Mutating a minibinder against a pyrroline-5-carboxylate reductase domain protein

The target is a bacterial pyrroline-5-carboxylate reductase catalytic N-terminal domain-containing protein.

Target sequence: MTSISIIGRGKMGSAIANIAELAETHVQIVNRSATPSKDHPNATYSVLGDDLTGELVVFAIPYGAYSSVLEHYRNRLGGKVVIDISNPIDFTTYEQPQALLGSSTALELAKQLPADVGVLKAFNVNLADTLITRTNGTTATTVLFAGDHAEGKIALAGLLQAAGLRAIDAGPLQRSRQLEAIGFLQMVLASSGKTHFESGFTLLP

Starting binder sequence: GLSEDEILARVVKLYREVDPDFVASVLAQAAQAAGVKAIADDLDDQLEDFESYPPETRKAILDFLSAFLENYARRR

A model of the two together, with the target as the first chain:
Amino acid sequence: MTSISIIGRGKMGSAIANIAELAETHVQIVNRSATPSKDHPNATYSVLGDDLTGELVVFAIPYGAYSSVLEHYRNRLGGKVVIDISNPIDFTTYEQPQALLGSSTALELAKQLPADVGVLKAFNVNLADTLITRTNGTTATTVLFAGDHAEGKIALAGLLQAAGLRAIDAGPLQRSRQLEAIGFLQMVLASSGKTHFESGFTLLP
Amino acid sequence: GLSEDEILARVVKLYREVDPDFVASVLAQAAQAAGVKAIADDLDDQLEDFESYPPETRKAILDFLSAFLENYARRR
């Protein structure tokens, strides 16, 4: 049975936990507190710094919080696959942060991790409500993902398909740059009121 | 400008009525700009963290949030 650790328990973290539960995958939720949530009563709850039990490890936190997580786990992720879901935006300029130009959060994260740690980009194009409902408008929600670890991509795709989502491999981890461009534009449109946070871009069949 | 209470009330309103993940990203950036490490993504935990910070850290966070709220209102 595939297992998943989710660092963070905001709306995105909870949505991904629900997907994993629908796929009959055991969930560990990791946060500053191990207080159980009634939304996921069968999950294991752990504090940041506790051992991670999942084969997949989702960073369901804003990119600005990654350094705090890596202080605990940089050298404790061997053999695991880390999933980056972030969409950083500079909220003073509403531009992509200058430090990420020509790169991506997923690529920068991969540079900070040992070579035996897989990194995938996923979920960053999905708004949380579309993951909760598993629909975006009238179509099934599609999760695009990218990475260089074939086994990690197979495990993620299997989990998504078991939960009734469409799963599309967008290519090597370098494709995270394009995925982040899509996620960035989606967030800017929603935050300016031109679109809604409840639905976003999708691929029509 | 806005008082601390007014800034926090507007941030809570955005969290509740617009999008909690969007607000969590704004708060994480505000914390980072103030030089603090913030892992909490639950609003109650984030407010508890804020109350625990020294006055200069609280001011830096509030200055960021005030600028964000002004810009957010203009863009809509």

All structures and effects on binding described here come from computational prediction, not from laboratory measurement.

1. Problem: Does binding get worse or better with the binder mutation N71R? Solution: Neither, by prediction, so the starting design remains the template, meaning the best design so far. Asn71, in helix 4, rests against target Tyr94. Arginine instead touches target Thr92 and hydrogen-bonds to the backbone there and at Phe91, while binder Arg76 gains contact with target Ser192. The exchange appears to be even.

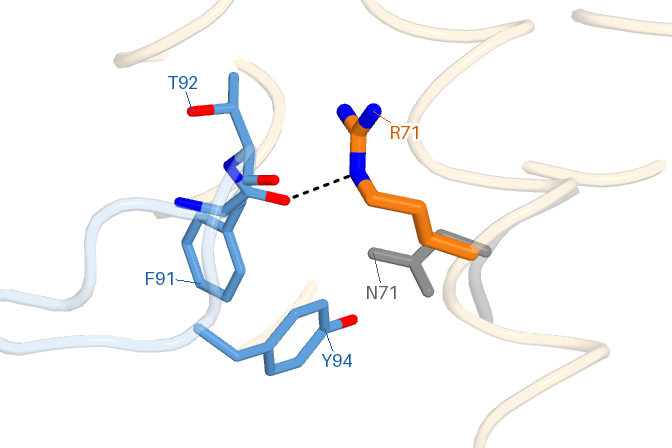
N71R, with the old side chain in gray, the new one in orange, and target Phe91, Thr92 and Tyr94 in blue. In every panel, a dashed line is a polar contact in that particular model; a bond that most other predictions lack is treated as absent in the text.

2. Problem: Does D41V hurt or help binding? Solution: It is predicted to help, and joins the template. The loop residue Asp41 hydrogen-bonds to target Asn31 and the backbone of Arg9 and Gly10. Valine gives up those bonds and nestles against target Gly8, Gly10 and Ile61. A small nonpolar group may fit here without the cost of stripping water from a charge.

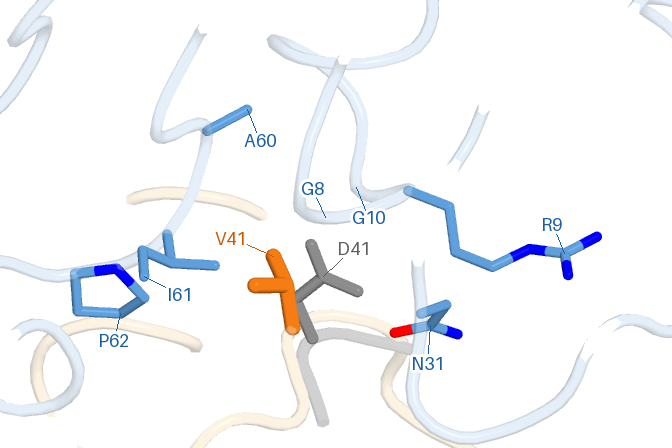
D41V with target Gly8, Arg9, Gly10, Asn31 and Ile61.

3. Problem: True or false: with N71R added to the Val41 template, the binder binds less well. Solution: False; predicted binding is about the same, and Asn71 stays. Here the asparagine only grazes target Phe91, Thr92 and Tyr94. Arginine hydrogen-bonds to the Phe91 backbone and leans on Thr92, so an extra hydrogen bond need not improve a design.

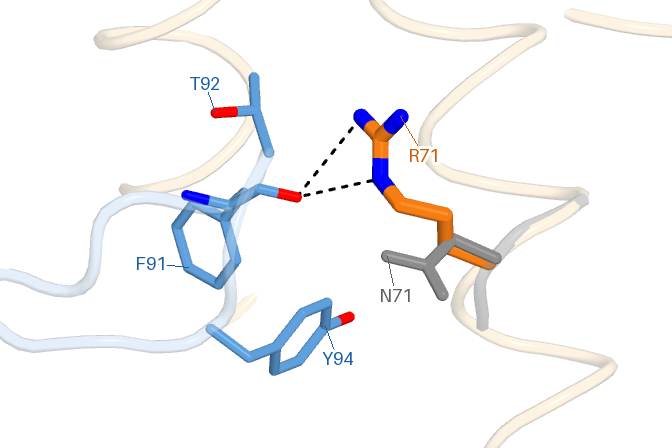
N71R with target Phe91, Thr92 and Tyr94.

4. Problem: Is binding worse or better with I39A? Solution: Neither, as modelled, and the template stands. Ile39, in a binder loop, lies against target Leu48 and Ser68, whereas alanine just brushes Ser68. The isoleucine's packing seems to contribute little.

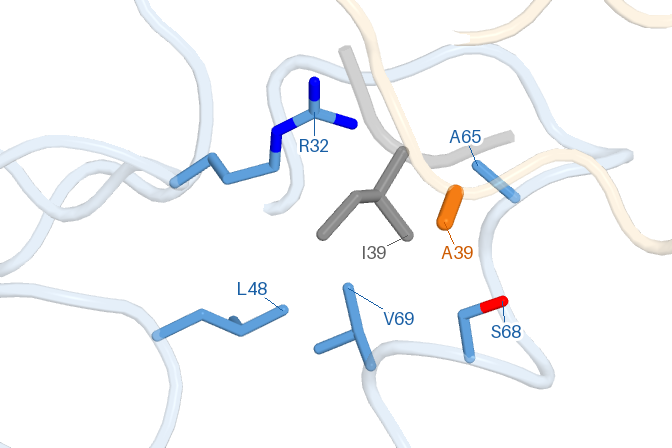
I39A with target Arg32, Leu48, Ala65, Ser68 and Val69.

5. Problem: Does I39F hurt or help binding? Solution: Neither is predicted, so Ile39 stays. Phenylalanine keeps target Leu48, loses Ser68, and reaches Ile7, Asn31, Arg32, Ile61 and Val69. Since the broad ring does no better than alanine, contact area at this position is apparently not limiting.

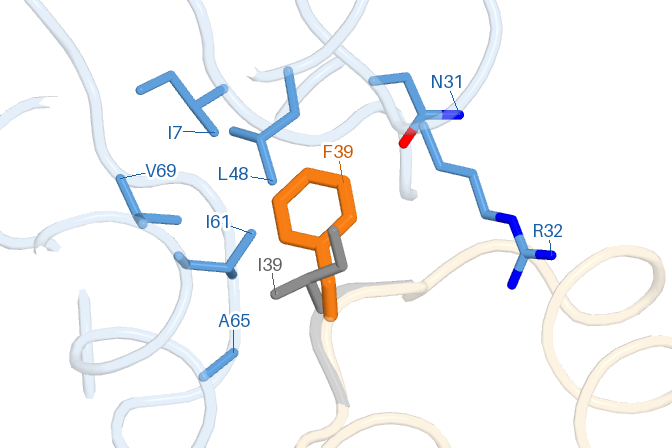
I39F with target Ile7, Asn31, Arg32, Leu48, Ile61 and Val69.

6. Problem: True or false: with E48D, the binder no longer binds as well as the template. Solution: False; it is expected to bind about as well, and the template is unchanged. Glu48, in helix 3, forms a salt bridge with target Arg32, while the shorter aspartate makes no lasting target contact. That bridge looks dispensable.

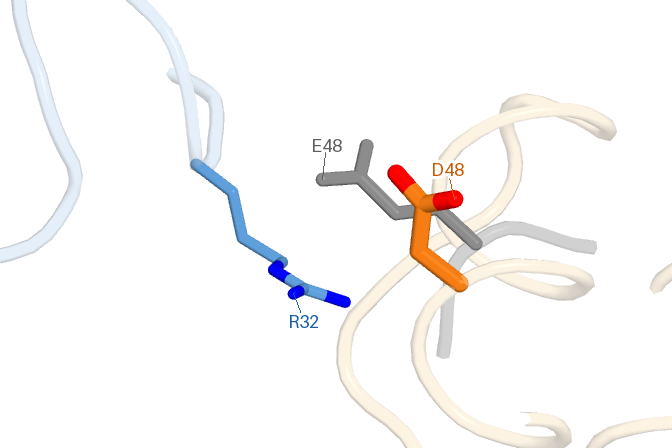
E48D with target Arg32.

7. Problem: Does binding get worse or better with A28V? Solution: Better, the prediction says, and Val28 enters the template. Ala28, in helix 2, touches target Pro62, and valine extends to Gly64 as well. Binder Ser25 also meets target Pro62, and binder Gln32 touches target Gly64 and hydrogen-bonds to its backbone. The added nonpolar bulk probably seats the helix more snugly.

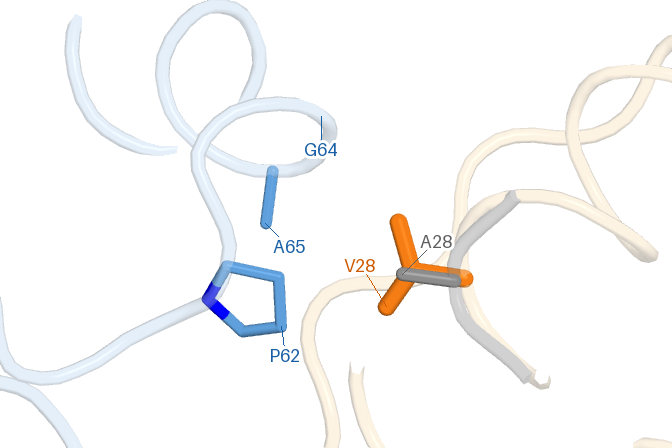
A28V with target Pro62, Gly64 and Ala65.

8. Problem: Does Q29G hurt or help binding? Solution: It hurts predicted binding and is discarded. Gln29, in helix 2, hydrogen-bonds to the backbone of target Ile89 and Phe91 and lies against Phe91. Glycine keeps none of this, and binder Phe64 loses target Thr92 too. Removing the side chain likely removes an anchor, and glycine may also loosen the helix.

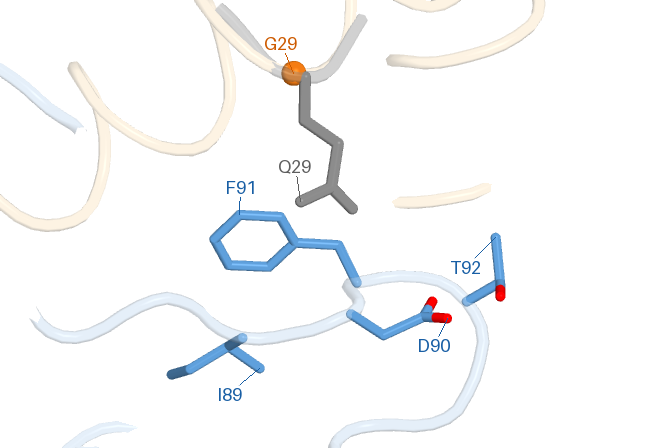
Q29G with target Ile89, Asp90, Phe91 and Thr92.

9. Problem: True or false: A40M binds less well than the template. Solution: False; computed binding is about equal, and Ala40 stays. This loop alanine only skims target Arg32, and methionine finds no stable partner on the target. The extra length seems to go unused.

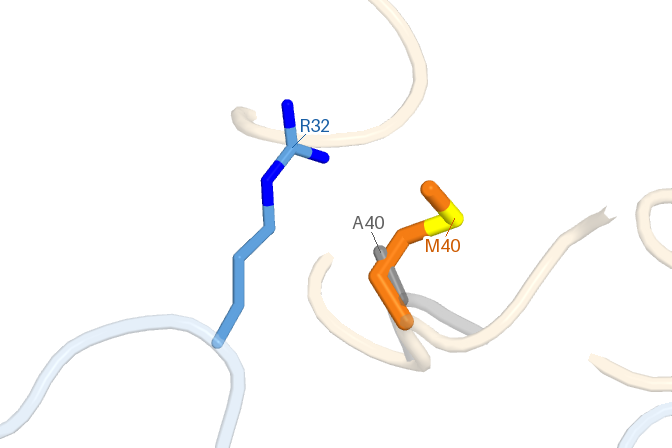
A40M with target Arg32.

10. Problem: Is binding worse or better with I39P? Solution: Better, as modelled, and Pro39 is carried forward. Proline gives up isoleucine's contacts with target Leu48 and Ser68 and makes no persistent ones itself, but binder Asp42 gains a hydrogen bond to target Asn31. Because alanine and phenylalanine made little difference on an earlier template, the benefit may come from proline's restricted backbone shaping the loop.

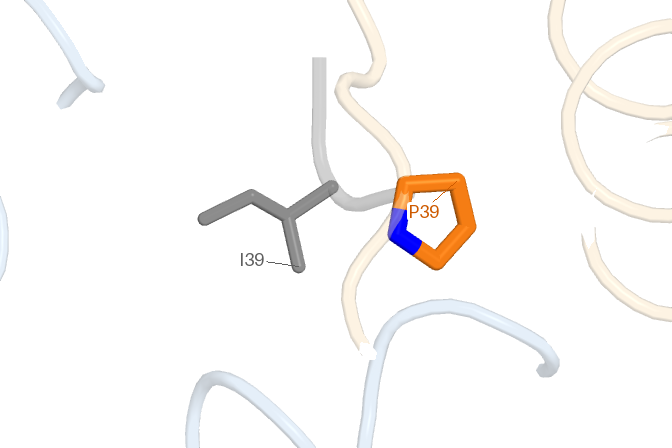
I39P, with the old binder laid onto the new pose and no target residue near enough to draw.

11. Problem: Does Q29M hurt or help binding? Solution: It is predicted to hurt, so Gln29 stays. Methionine rests on target Asp90 and Phe91 but lacks glutamine's hydrogen bonds to the Ile89 and Phe91 backbone. Together with the glycine trial, this suggests that the amide matters and similar bulk cannot replace it.

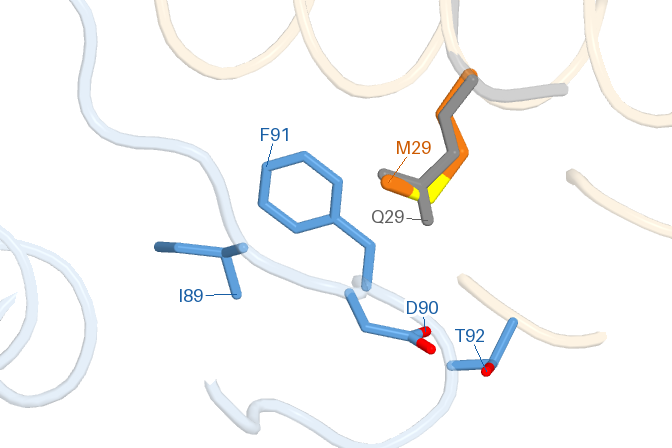
Q29M with target Ile89, Asp90, Phe91 and Thr92.

12. Problem: True or false: with D45A, the binder no longer binds as well as the template. Solution: True, predicted binding weakens, and Asp45 stays. Both side chains touch target Arg32 from helix 3, so the contacts alone do not explain the result. Losing a negative charge near the arginine is one possibility.

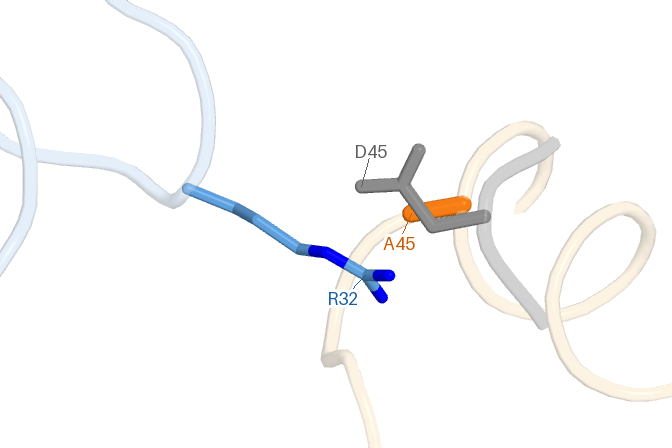
D45A with target Arg32.

13. Problem: Does binding get worse or better with D21Y? Solution: Worse, by prediction, and the template stands. Asp21, in helix 2, sits against target Lys11 and Met12 and hydrogen-bonds to their backbone. Tyrosine touches target Met12 and Pro62 and bonds to the Asn87 backbone instead. Lys11 and Met12 begin a target helix, where exposed backbone NH groups plausibly suit a compact carboxylate better than a large ring.

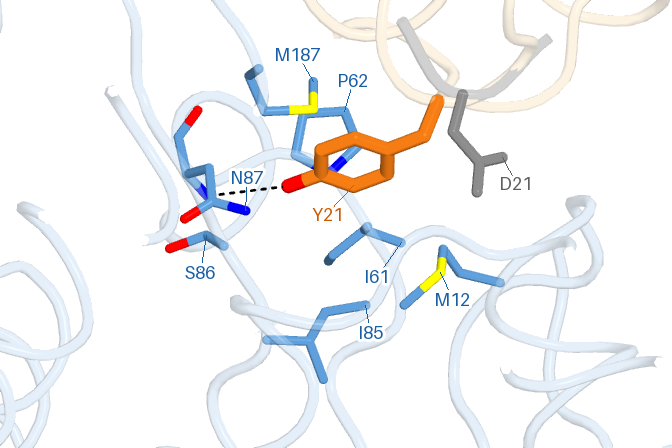
D21Y with target Met12, Ile61, Pro62, Asn87 and Met187.

14. Problem: Does Y72N hurt or help binding? Solution: It hurts modelled binding and is dropped. Tyr72, in helix 4, presses against target Ser191, whereas asparagine hydrogen-bonds to that residue's backbone. The new bond apparently does not make up for the ring's packing.

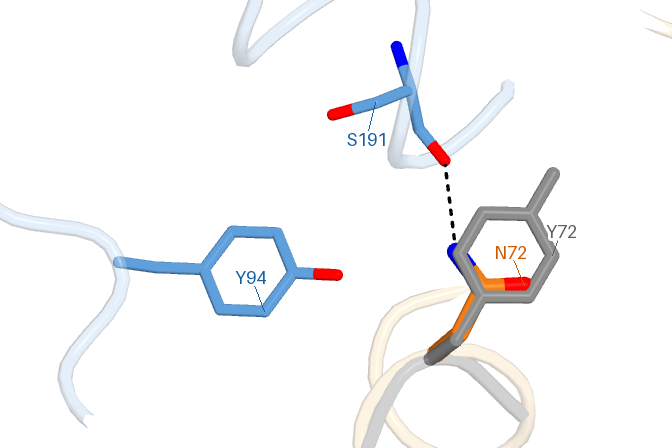
Y72N with target Tyr94 and Ser191.

15. Problem: True or false: V28A binds less well than the template. Solution: True, it is predicted to bind far less well, and Val28 stays. Alanine keeps target Pro62 but loses Gly64. Binder Ser25 and Val41 also part from target Pro62, and binder Phe22 from target Met187. New contacts do not compensate: the binder's Pro39 backbone hydrogen-bonds to target Ser68, and binder Asp42 touches target Gly8 and bonds to the Arg9 backbone. As in trial 7, valine seems to support packing beyond its own site.

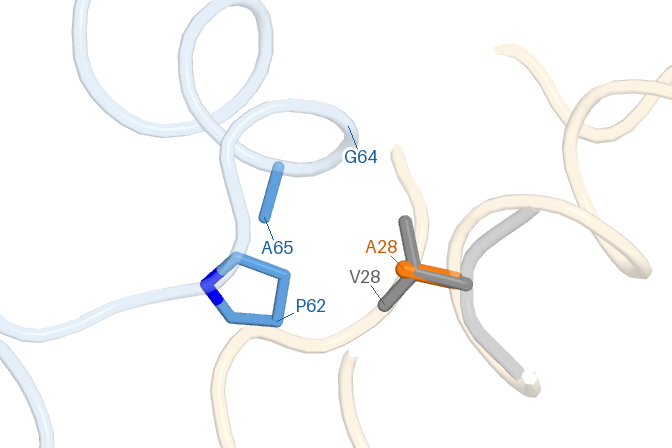
V28A with target Pro62, Gly64 and Ala65.

The best design overall carries D41V, A28V and I39P. It is predicted to bind far better than the starting design, and its interface is modelled with confidence.

Final sequence: GLSEDEILARVVKLYREVDPDFVASVLVQAAQAAGVKAPAVDLDDQLEDFESYPPETRKAILDFLSAFLENYARRR

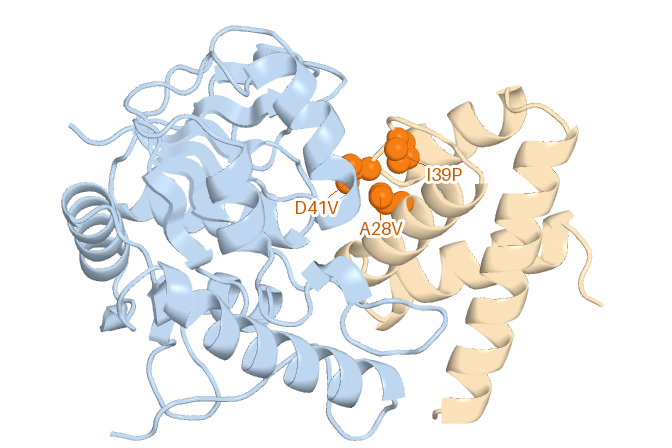
The whole final complex, with the target in pale blue, the binder in pale orange, and side chains that differ from the start as orange spheres.

The predictions favor an interface built around binder helix 2. It needs a small carboxylate at position 21 for the backbone of target Lys11 and Met12, valine at 28 against target Pro62 and Gly64, and glutamine's amide at 29 for the backbone of target Ile89 and Phe91. Binder Phe22, Val26, Phe64 and Phe68 give target Phe91 nonpolar surroundings, although no trial tests them.

In the binder loop, the predictions favor proline at 39, perhaps for its shape, and nonpolar valine at 41 beside target Ile61 and Pro62. They also favor keeping binder Asp45 near target Arg32 and the ring of binder Tyr72 against target Ser191.

The changes to avoid, on these predictions, are shrinking positions 28, 45 or 72 as tried here, and trading the hydrogen bonds of Asp21 or Gln29 for other contacts. Added contacts alone are a poor guide, since Phe39 and Arg71 both make new ones without improving predicted binding.